Scientist: An arginine on a helix of the target, a PIN domain-containing protein from Acetobacteraceae, meets two glutamates, an asparagine and a tyrosine from a 69-residue minibinder.

The target sequence is: MRIIISDTSALIDLRKAVLLEALLRLPYEVQVPDLLYEDELLSIPTIEKRALRRQGLRVIGLSGALIDRAVALGRENPALRLYDCSAWALAEVTEDCILLTGDGRLRAAAGSAIEVHGVLWAFDEIQRHRTASVAALRAALVVWSEDATVWLPEGEIRARQRRLGGRG

The starting binder is: MSESDENIEYLLEWIEEEMKKLSPKIQEKMRKELNEVVREYKNGGNGSRVMLELLKLLYKYKRKDRRER

Co-folded model of the target and the binder:
Amino acid sequence: MRIIISDTSALIDLRKAVLLEALLRLPYEVQVPDLLYEDELLSIPTIEKRALRRQGLRVIGLSGALIDRAVALGRENPALRLYDCSAWALAEVTEDCILLTGDGRLRAAAGSAIEVHGVLWAFDEIQRHRTASVAALRAALVVWSEDATVWLPEGEIRARQRRLGGRG
Amino acid sequence: MSESDENIEYLLEWIEEEMKKLSPKIQEKMRKELNEVVREYKNGGNGSRVMLELLKLLYKYKRKDRRER
Repeated sequence: MRIIISDTSALIDLRKAVLLEALLRLPYEVQVPDLLYEDELLSIPTIEKRALRRQGLRVIGLSGALIDRAVALGRENPALRLYDCSAWALAEVTEDCILLTGDGRLRAAAGSAIEVHGVLWAFDEIQRHRTASVAALRAALVVWSEDATVWLPEGEIRARQRRLGGRG
Repeated sequence: MSESDENIEYLLEWIEEEMKKLSPKIQEKMRKELNEVVREYKNGGNGSRVMLELLKLLYKYKRKDRRER
């Protein structure tokens, strides 16, 4: 079973679309560094965060060596936050993982060495594995198309809307 | 300055910014423990262990601050 390591941006976007539970039902182990989870940067209520853990979200305690690595990455990449670098550092030591992020700067920095995907890839995986209904997937695309804080290409959203509506 | 020293200095600066978000009472308590961990490092403590201790300290006081609000 492959491991998905998610940053804050991806989790927030999937939560807005009501697709977090569907993500956790995929045949992947979904992990986040404890730094992201503990700081509540996700703006997710504590009750909801506990529910995500019961649904399978793994919170990974960073060793001192991984914290040191995350800091080194942050020093080398000043446009990235330490939270992003902690997910990157965890991905560096995780065999055959996927780094799930909506941050183009993190993708550019990490993507030559690590398989990096955004929330539209997660959407496609949810559809392929049928962990959310077609109705839920359509609703998610509407949410993303109407939310100015979600940075996704309109053409990629519309293509998925057409595929869901045009397929018999 | 060694790579390890630069990394710890970076983390300390980041922790200082996070600490400013806490109540003054919690900041004062946290600073006393923070100073002890830094002293341990300067006296030859293991850099990786000190890094972990620094982060755990921030988590501890963030939780205390949240409960006291």

How does the rest fit together?

Colleague: The binder's first and third helices cover the target's Ile67, Asp68, Val71 and that arginine, Arg75. Further along, the binder's Trp14 and Tyr59 meet a target patch around Leu35, bordered by acidic residues. All structures and binding outcomes here are computed, with nothing measured. Each round changes the parent sequence, meaning the best binder so far.

Scientist: The first round changes methionine 51 to glutamine. In the third helix, Met51 rests against the target's Ile67, Asp68 and Val71. Does predicted binding go down?

Colleague: Yes, sharply. Gln51 hydrogen-bonds to Asp68 but gives up the packing, and the binder's Asn7 loses its own bond to Asp68. A polar amide probably covers this largely greasy spot poorly.

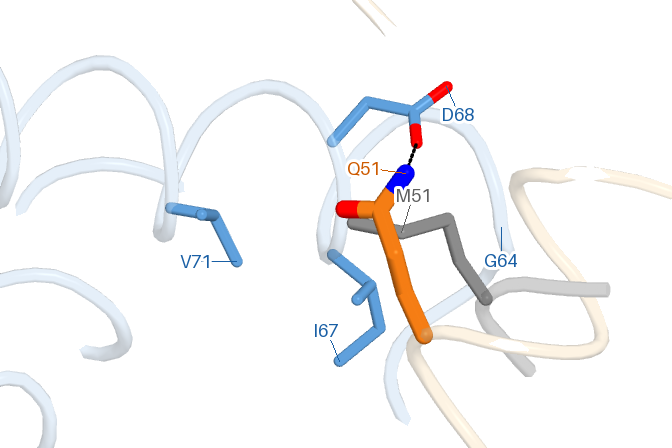
Methionine 51 to glutamine near the target's Ile67, Asp68 and Val71, with the old side chain gray, the new one orange and target residues blue. The close-ups each come from a single predicted structure, whose polar contacts are dashed; a bond that most other predictions lack is treated as absent in the text.

Scientist: Take asparagine 7 to aspartate, in the first helix. Asn7 hydrogen-bonds to the target's Asp68 and Arg75 and touches Val71 and Ala72. True or false: variant and parent should bind about equally?

Colleague: False; predicted binding is much worse. Asp7 forms a salt bridge with Arg75 but loses the bond to Asp68. An amide can donate and accept hydrogen bonds, whereas aspartate only accepts and probably repels Asp68.

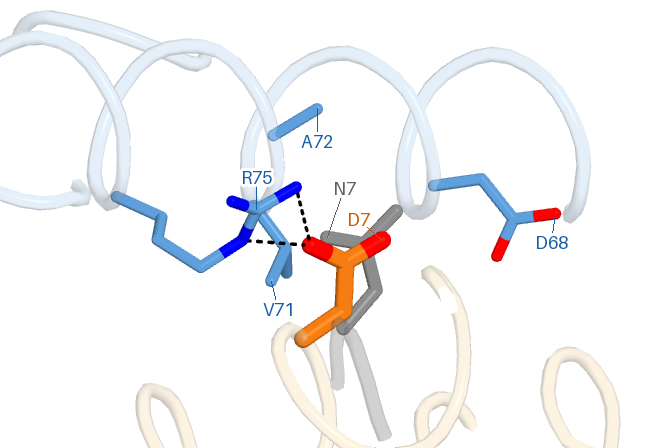
Asparagine 7 to aspartate beside the target's Asp68, Val71 and Arg75.

Scientist: Tyr10, in the same helix, lies over the target's Val71, Gly74 and Arg75. Would tyrosine 10 to glutamine mature affinity?

Colleague: No, it greatly erodes predicted affinity. No reliable bound arrangement emerges, so the new contacts are unknown. The broad ring likely covers the surface beside tiny Gly74 better than glutamine can.

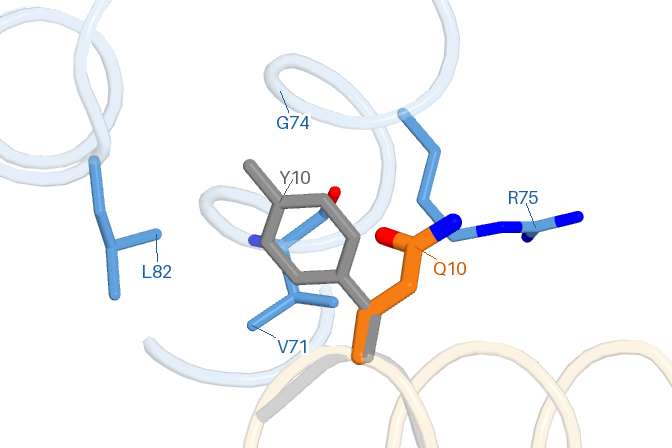
Tyrosine 10 to glutamine, overlaid on the parent complex near the target's Val71, Gly74 and Arg75.

Scientist: What would you expect from asparagine 7 to tyrosine, replacing the amide that bridges the target's Asp68 and Arg75?

Colleague: Expect far weaker binding, with no dependable placement on the target. The ring is probably too large to reproduce those hydrogen bonds.

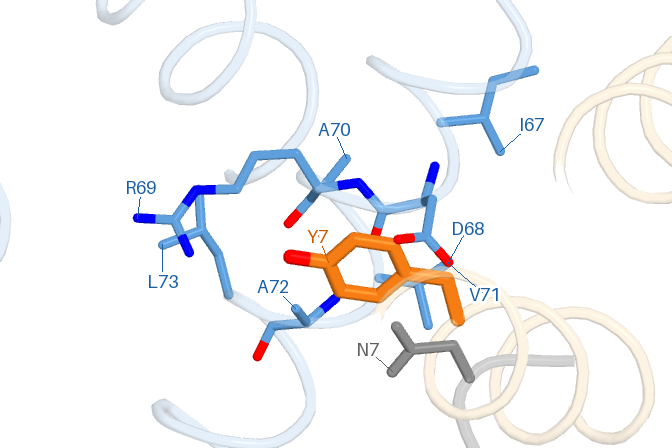
Asparagine 7 to tyrosine, overlaid near the target's Asp68, Val71 and Ala72.

Scientist: Ser48, in the third helix, touches the target's Gly64. Does serine 48 to lysine leave binding increased, decreased or unchanged?

Colleague: Increased, by prediction, so this becomes the parent sequence. Lys48 lies along the target's Gly64, Ala65 and Asp68. Its longer chain probably covers more surface, and its charge may suit Asp68, although no salt bridge appears. Elsewhere, the binder's Arg66 picks up the target's Leu42.

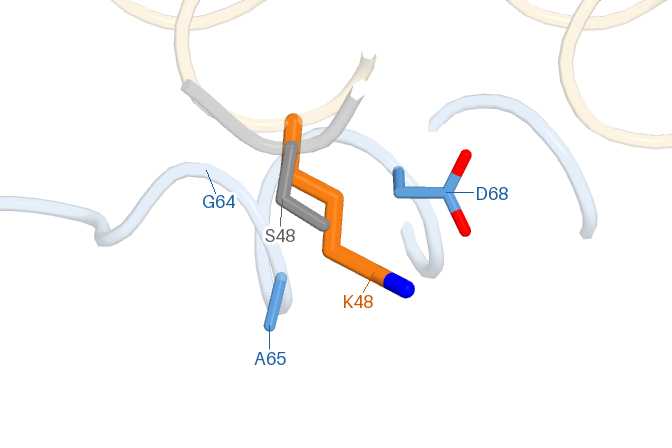
Serine 48 to lysine beside the target's Gly64, Ala65 and Asp68.

Scientist: Now pair asparagine 7 to aspartate with leucine 11 to histidine. Both old residues touch the target's Val71, and Asn7 still bonds to Asp68 and Arg75. Does predicted binding drop?

Colleague: Yes, steeply, and the fit is uncertain. Aspartate was already harmful on the earlier parent, so the histidine's share is unknown.

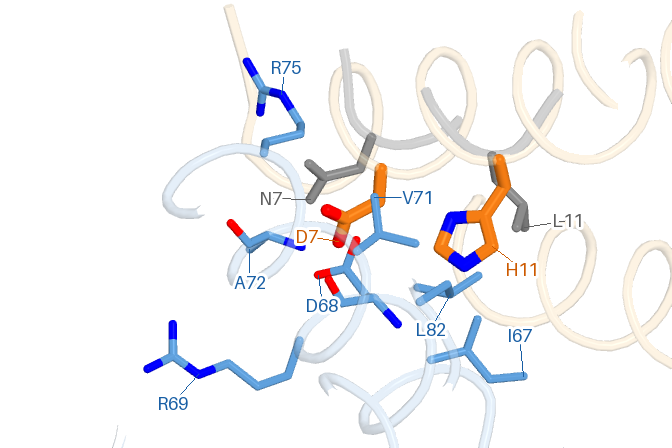
Asparagine 7 to aspartate and leucine 11 to histidine, overlaid near the target's Asp68, Val71 and Arg75.

Scientist: Consider methionine 51 to tyrosine with lysine 62 to tyrosine. Met51 covers the target's Ile67, Asp68 and Val71, while Lys62, further down the third helix, meets Asp39. Is it true that binding stays about equal?

Colleague: False; it is predicted to be far worse, with no trustworthy docking. Crowding at position 51 or loss of positive charge near Asp39 could contribute, but this round cannot separate them.

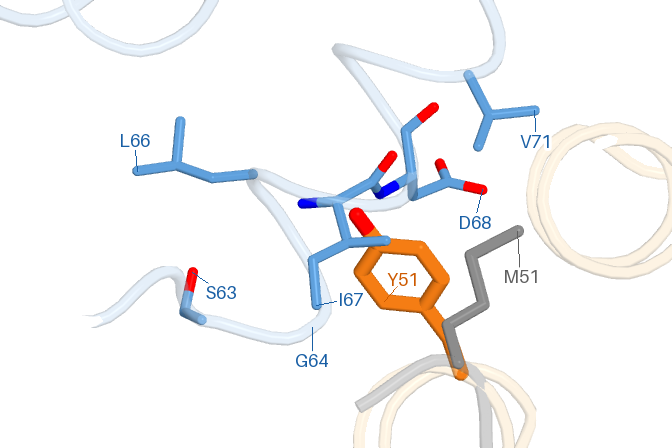
Methionine 51 to tyrosine, overlaid near the target's Gly64, Ile67, Asp68 and Val71.

Scientist: Would asparagine 7 to glutamine plus glutamate 18 to leucine improve affinity? Asn7 links the target's Asp68 and Arg75; Glu18, in the first helix, only grazes Tyr83.

Colleague: No, computed affinity falls heavily, and the complex is poorly defined. Glutamine's extra carbon may misplace the amide, though the leucine could also be responsible.

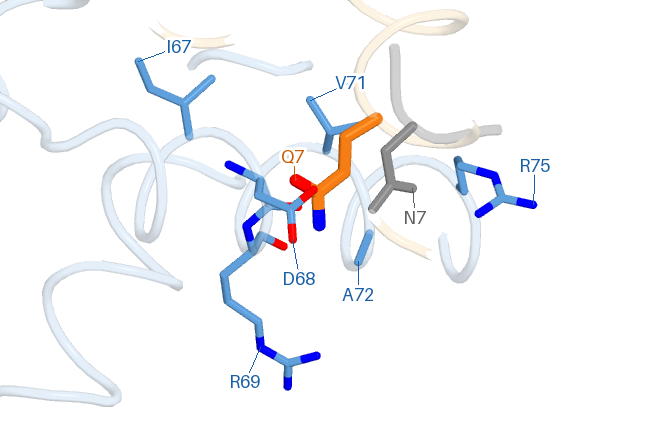
Asparagine 7 to glutamine, overlaid near the target's Asp68, Val71 and Arg75.

Scientist: In this parent, the third helix's Arg63 just brushes the target's Glu38. What should arginine 63 to lysine do?

Colleague: Expect roughly unchanged binding, so the parent stays. Lys63 is equally distant from Glu38, and the binder's Met51 slips off the target's Val71. Either positive side chain seems adequate at this edge.

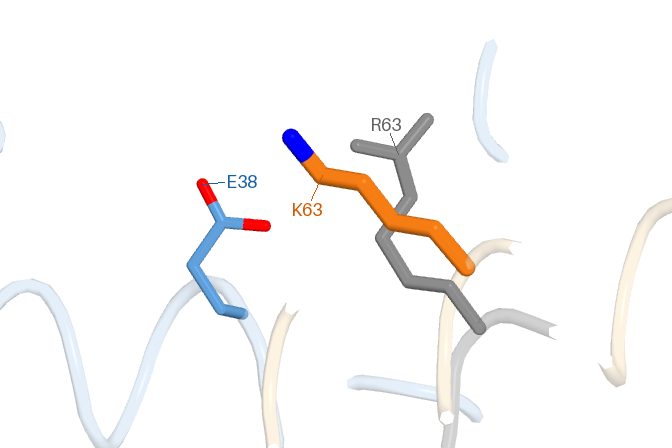
Arginine 63 to lysine near the target's Glu38.

Scientist: Classify lysine 62 to glycine, which removes the side chain lying against the target's Asp39.

Colleague: Predicted binding is greatly decreased, with no clear bound position. Glycine removes a positive charge beside an acidic patch and may also loosen the helix.

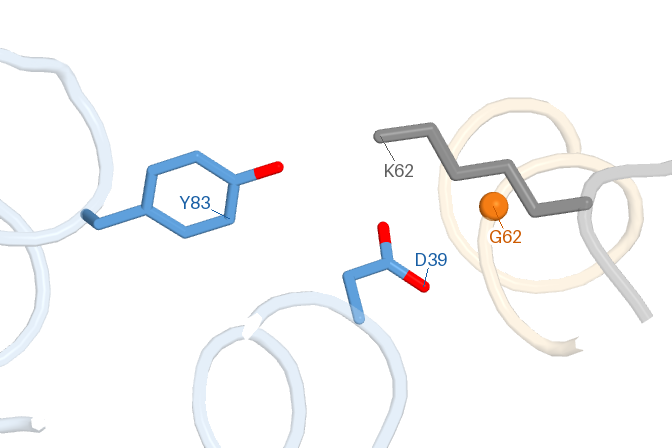
Lysine 62 to glycine, overlaid near the target's Asp39 and Tyr83.

Scientist: Glu6, in the first helix, leans on the target's Arg75 and forms a salt bridge with it. After glutamate 6 to tryptophan, does binding go down?

Colleague: Yes, predicted binding plunges, and the placement is unreliable. Aromatic rings can stack on arginine, but here that apparently cannot replace the charge pair.

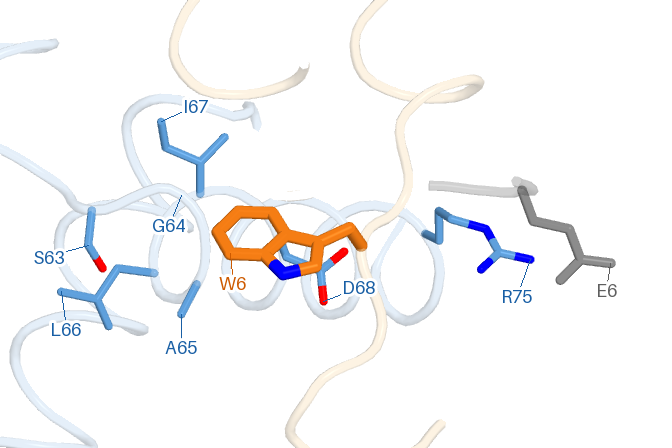
Glutamate 6 to tryptophan, overlaid with the target's Ile67, Asp68 and Arg75.

Scientist: Suppose methionine 51 to tyrosine comes alone, over the target's Ile67, Asp68 and Val71. My claim is that it matches the parent sequence. True or false?

Colleague: False; modelled binding is much worse, with no convincing fit. This change is therefore harmful without the one at position 62. Alongside the glutamine result, it suggests a need for a side chain both nonpolar and flexible.

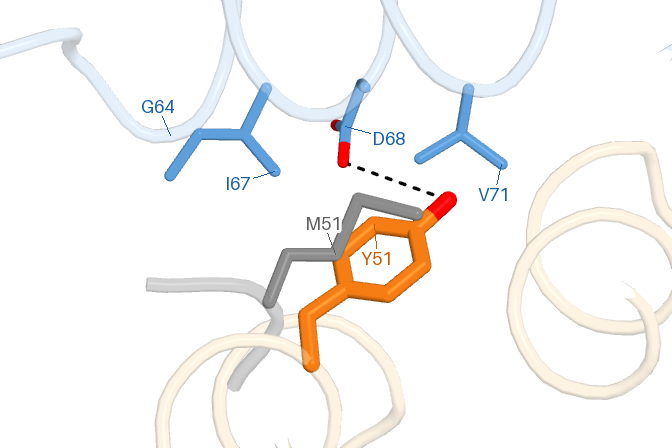
Methionine 51 to tyrosine beside the target's Gly64, Ile67, Asp68 and Val71.

Scientist: Does glutamate 6 to tyrosine with arginine 66 to glutamate mature affinity? Glu6 pairs with the target's Arg75, and Arg66, late in the third helix, touches Leu42.

Colleague: No, predicted affinity erodes badly, leaving the contacts unresolved. The pair removes a salt bridge partner and puts negative charge near the target's acidic stretch. Either could matter.

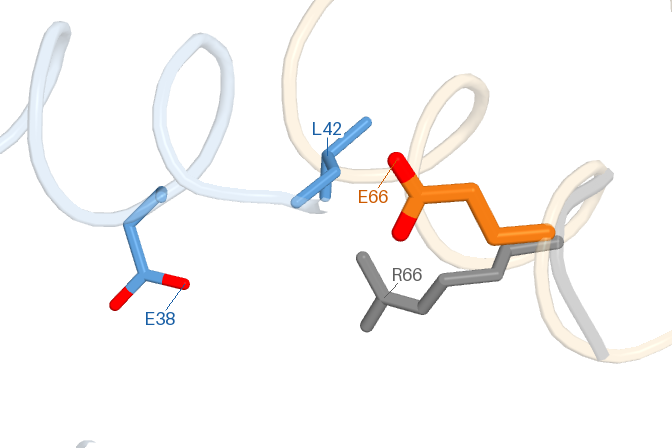
Arginine 66 to glutamate, overlaid near the target's Glu38 and Leu42.

Scientist: Trp14, in the first helix, sits against the target's Leu82 and Tyr83. What do you expect from tryptophan 14 to lysine?

Colleague: Expect much weaker binding, without a well-defined complex. A slender, charged chain likely cannot replace the wide ring on that hydrophobic patch.

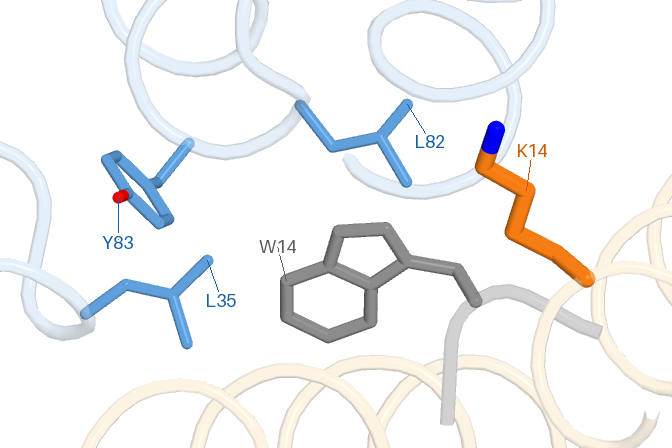
Tryptophan 14 to lysine beside the target's Leu35, Leu82 and Tyr83.

Scientist: Leu52, in the third helix, contacts the target's Ile67. How would you classify leucine 52 to isoleucine?

Colleague: As a large predicted decrease. Ile52 touches the target's Ser63 and Gly64 instead, while the binder's Lys48 leaves Asp68 and Met51 leaves Val71. Branching next to the backbone may shift the helix, though these modest contact differences hardly explain so large a loss.

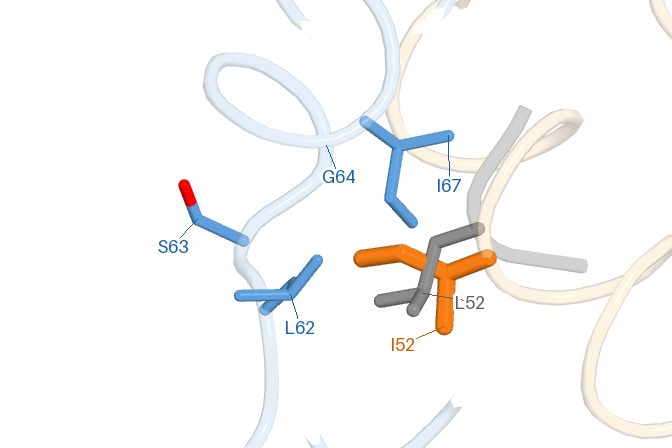
Leucine 52 to isoleucine beside the target's Ser63, Gly64 and Ile67.

Scientist: Next come glutamate 3 to arginine and glutamate 6 to phenylalanine, both in the first helix. Glu3 skims the target's Ala72 and Arg75, and Glu6 holds the salt bridge. Is binding reduced?

Colleague: Yes, severely in the prediction, and no credible arrangement appears. Removing both acids and adding a positive charge probably suits Arg75 poorly, but neither change is isolated.

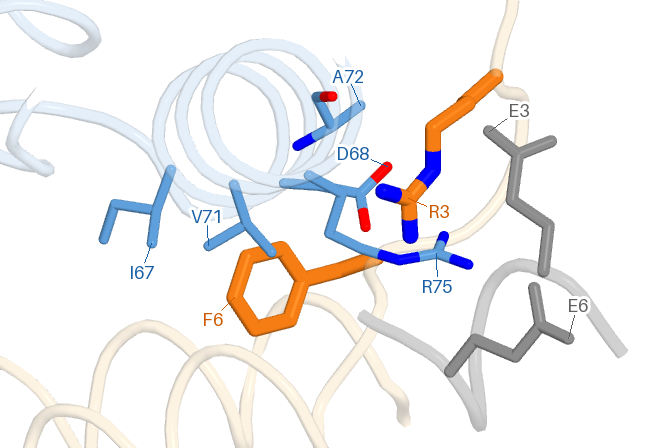
Glutamate 3 to arginine and glutamate 6 to phenylalanine, overlaid near the target's Ala72 and Arg75.

Scientist: True or false: methionine 51 to glutamate, at the contact with the target's Ile67, Asp68 and Val71, binds about as well as the parent?

Colleague: False; computed binding is far worse, and its geometry is uncertain. Glutamate would put charge against nonpolar residues and probably repel Asp68 too.

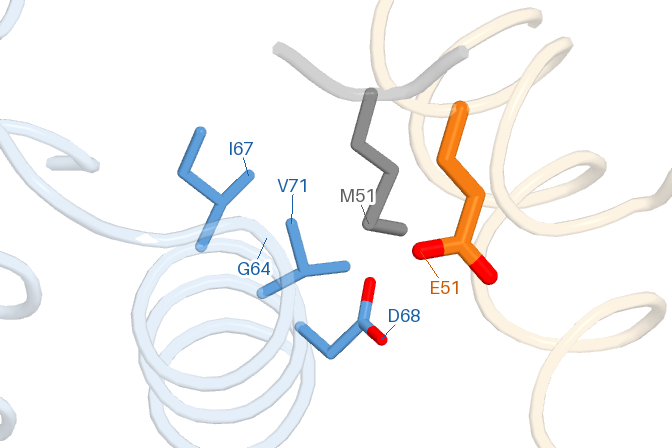
Methionine 51 to glutamate beside the target's Ile67, Asp68 and Val71.

Scientist: Would glutamate 13 to lysine with leucine 55 to alanine mature affinity? Glu13, in the first helix, has no consistent target contact; Leu55, in the third, nestles against the target's Leu35 and Ile67.

Colleague: Yes, predicted affinity improves, and both changes carry forward. Lys13 still has no regular partner, and Ala55 only grazes Ile67. The binder's Glu18 gains packing against the target's Tyr83, while Tyr10 leaves Gly74, Lys48 leaves Asp68 and Leu52 leaves Ile67. These contacts do not explain the gain. Alanine might let the helices settle differently, or lysine might improve the charge balance, but neither can take the credit alone.

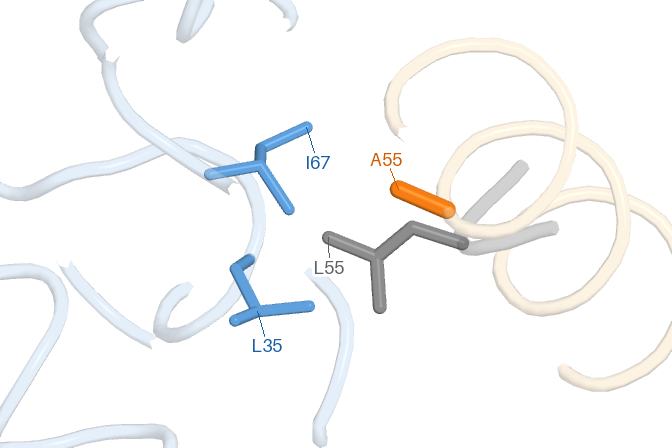
Leucine 55 to alanine beside the target's Leu35 and Ile67.

Scientist: Which design comes out best overall?

Colleague: The one combining serine 48 to lysine, glutamate 13 to lysine and leucine 55 to alanine. It is predicted to bind far better than the starting binder, with a confidently modelled interface.

Its sequence is: MSESDENIEYLLKWIEEEMKKLSPKIQEKMRKELNEVVREYKNGGNGKRVMLELAKLLYKYKRKDRRER

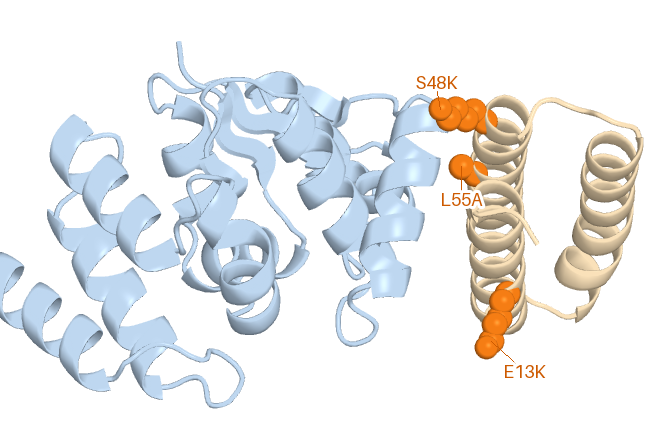
The whole final complex, with the target pale blue, the binder pale orange and side chains that differ from the start as orange spheres.

Scientist: So what does this target want from a binder?

Colleague: Around the target's Arg75, the predictions favor an acid at binder position 6 and a short amide at 7 that also reaches Asp68. They favor aromatic rings at 10, over the target's Val71, and at 14, over Leu35, Leu82 and Tyr83. Flexible, nonpolar methionine suits 51, against the target's Ile67, with leucine at 52 and lysine at 48 along Gly64 and Ala65.

The target's Glu38, Asp39 and Glu40 pair with the binder's Arg63, Lys62 and Arg66, respectively, and lysine also serves at 63. The binder's Tyr59 hydrogen-bonds to the target's Asp34 and the Leu35 backbone, though it is never varied. Position 55 can be small, at least alongside Lys13.

The predictions argue against acids facing the target's Asp68, rings at binder positions 6, 7 or 51, and polar replacements at 10, 14 or 51. They also disfavor isoleucine at 52 and glycine at 62.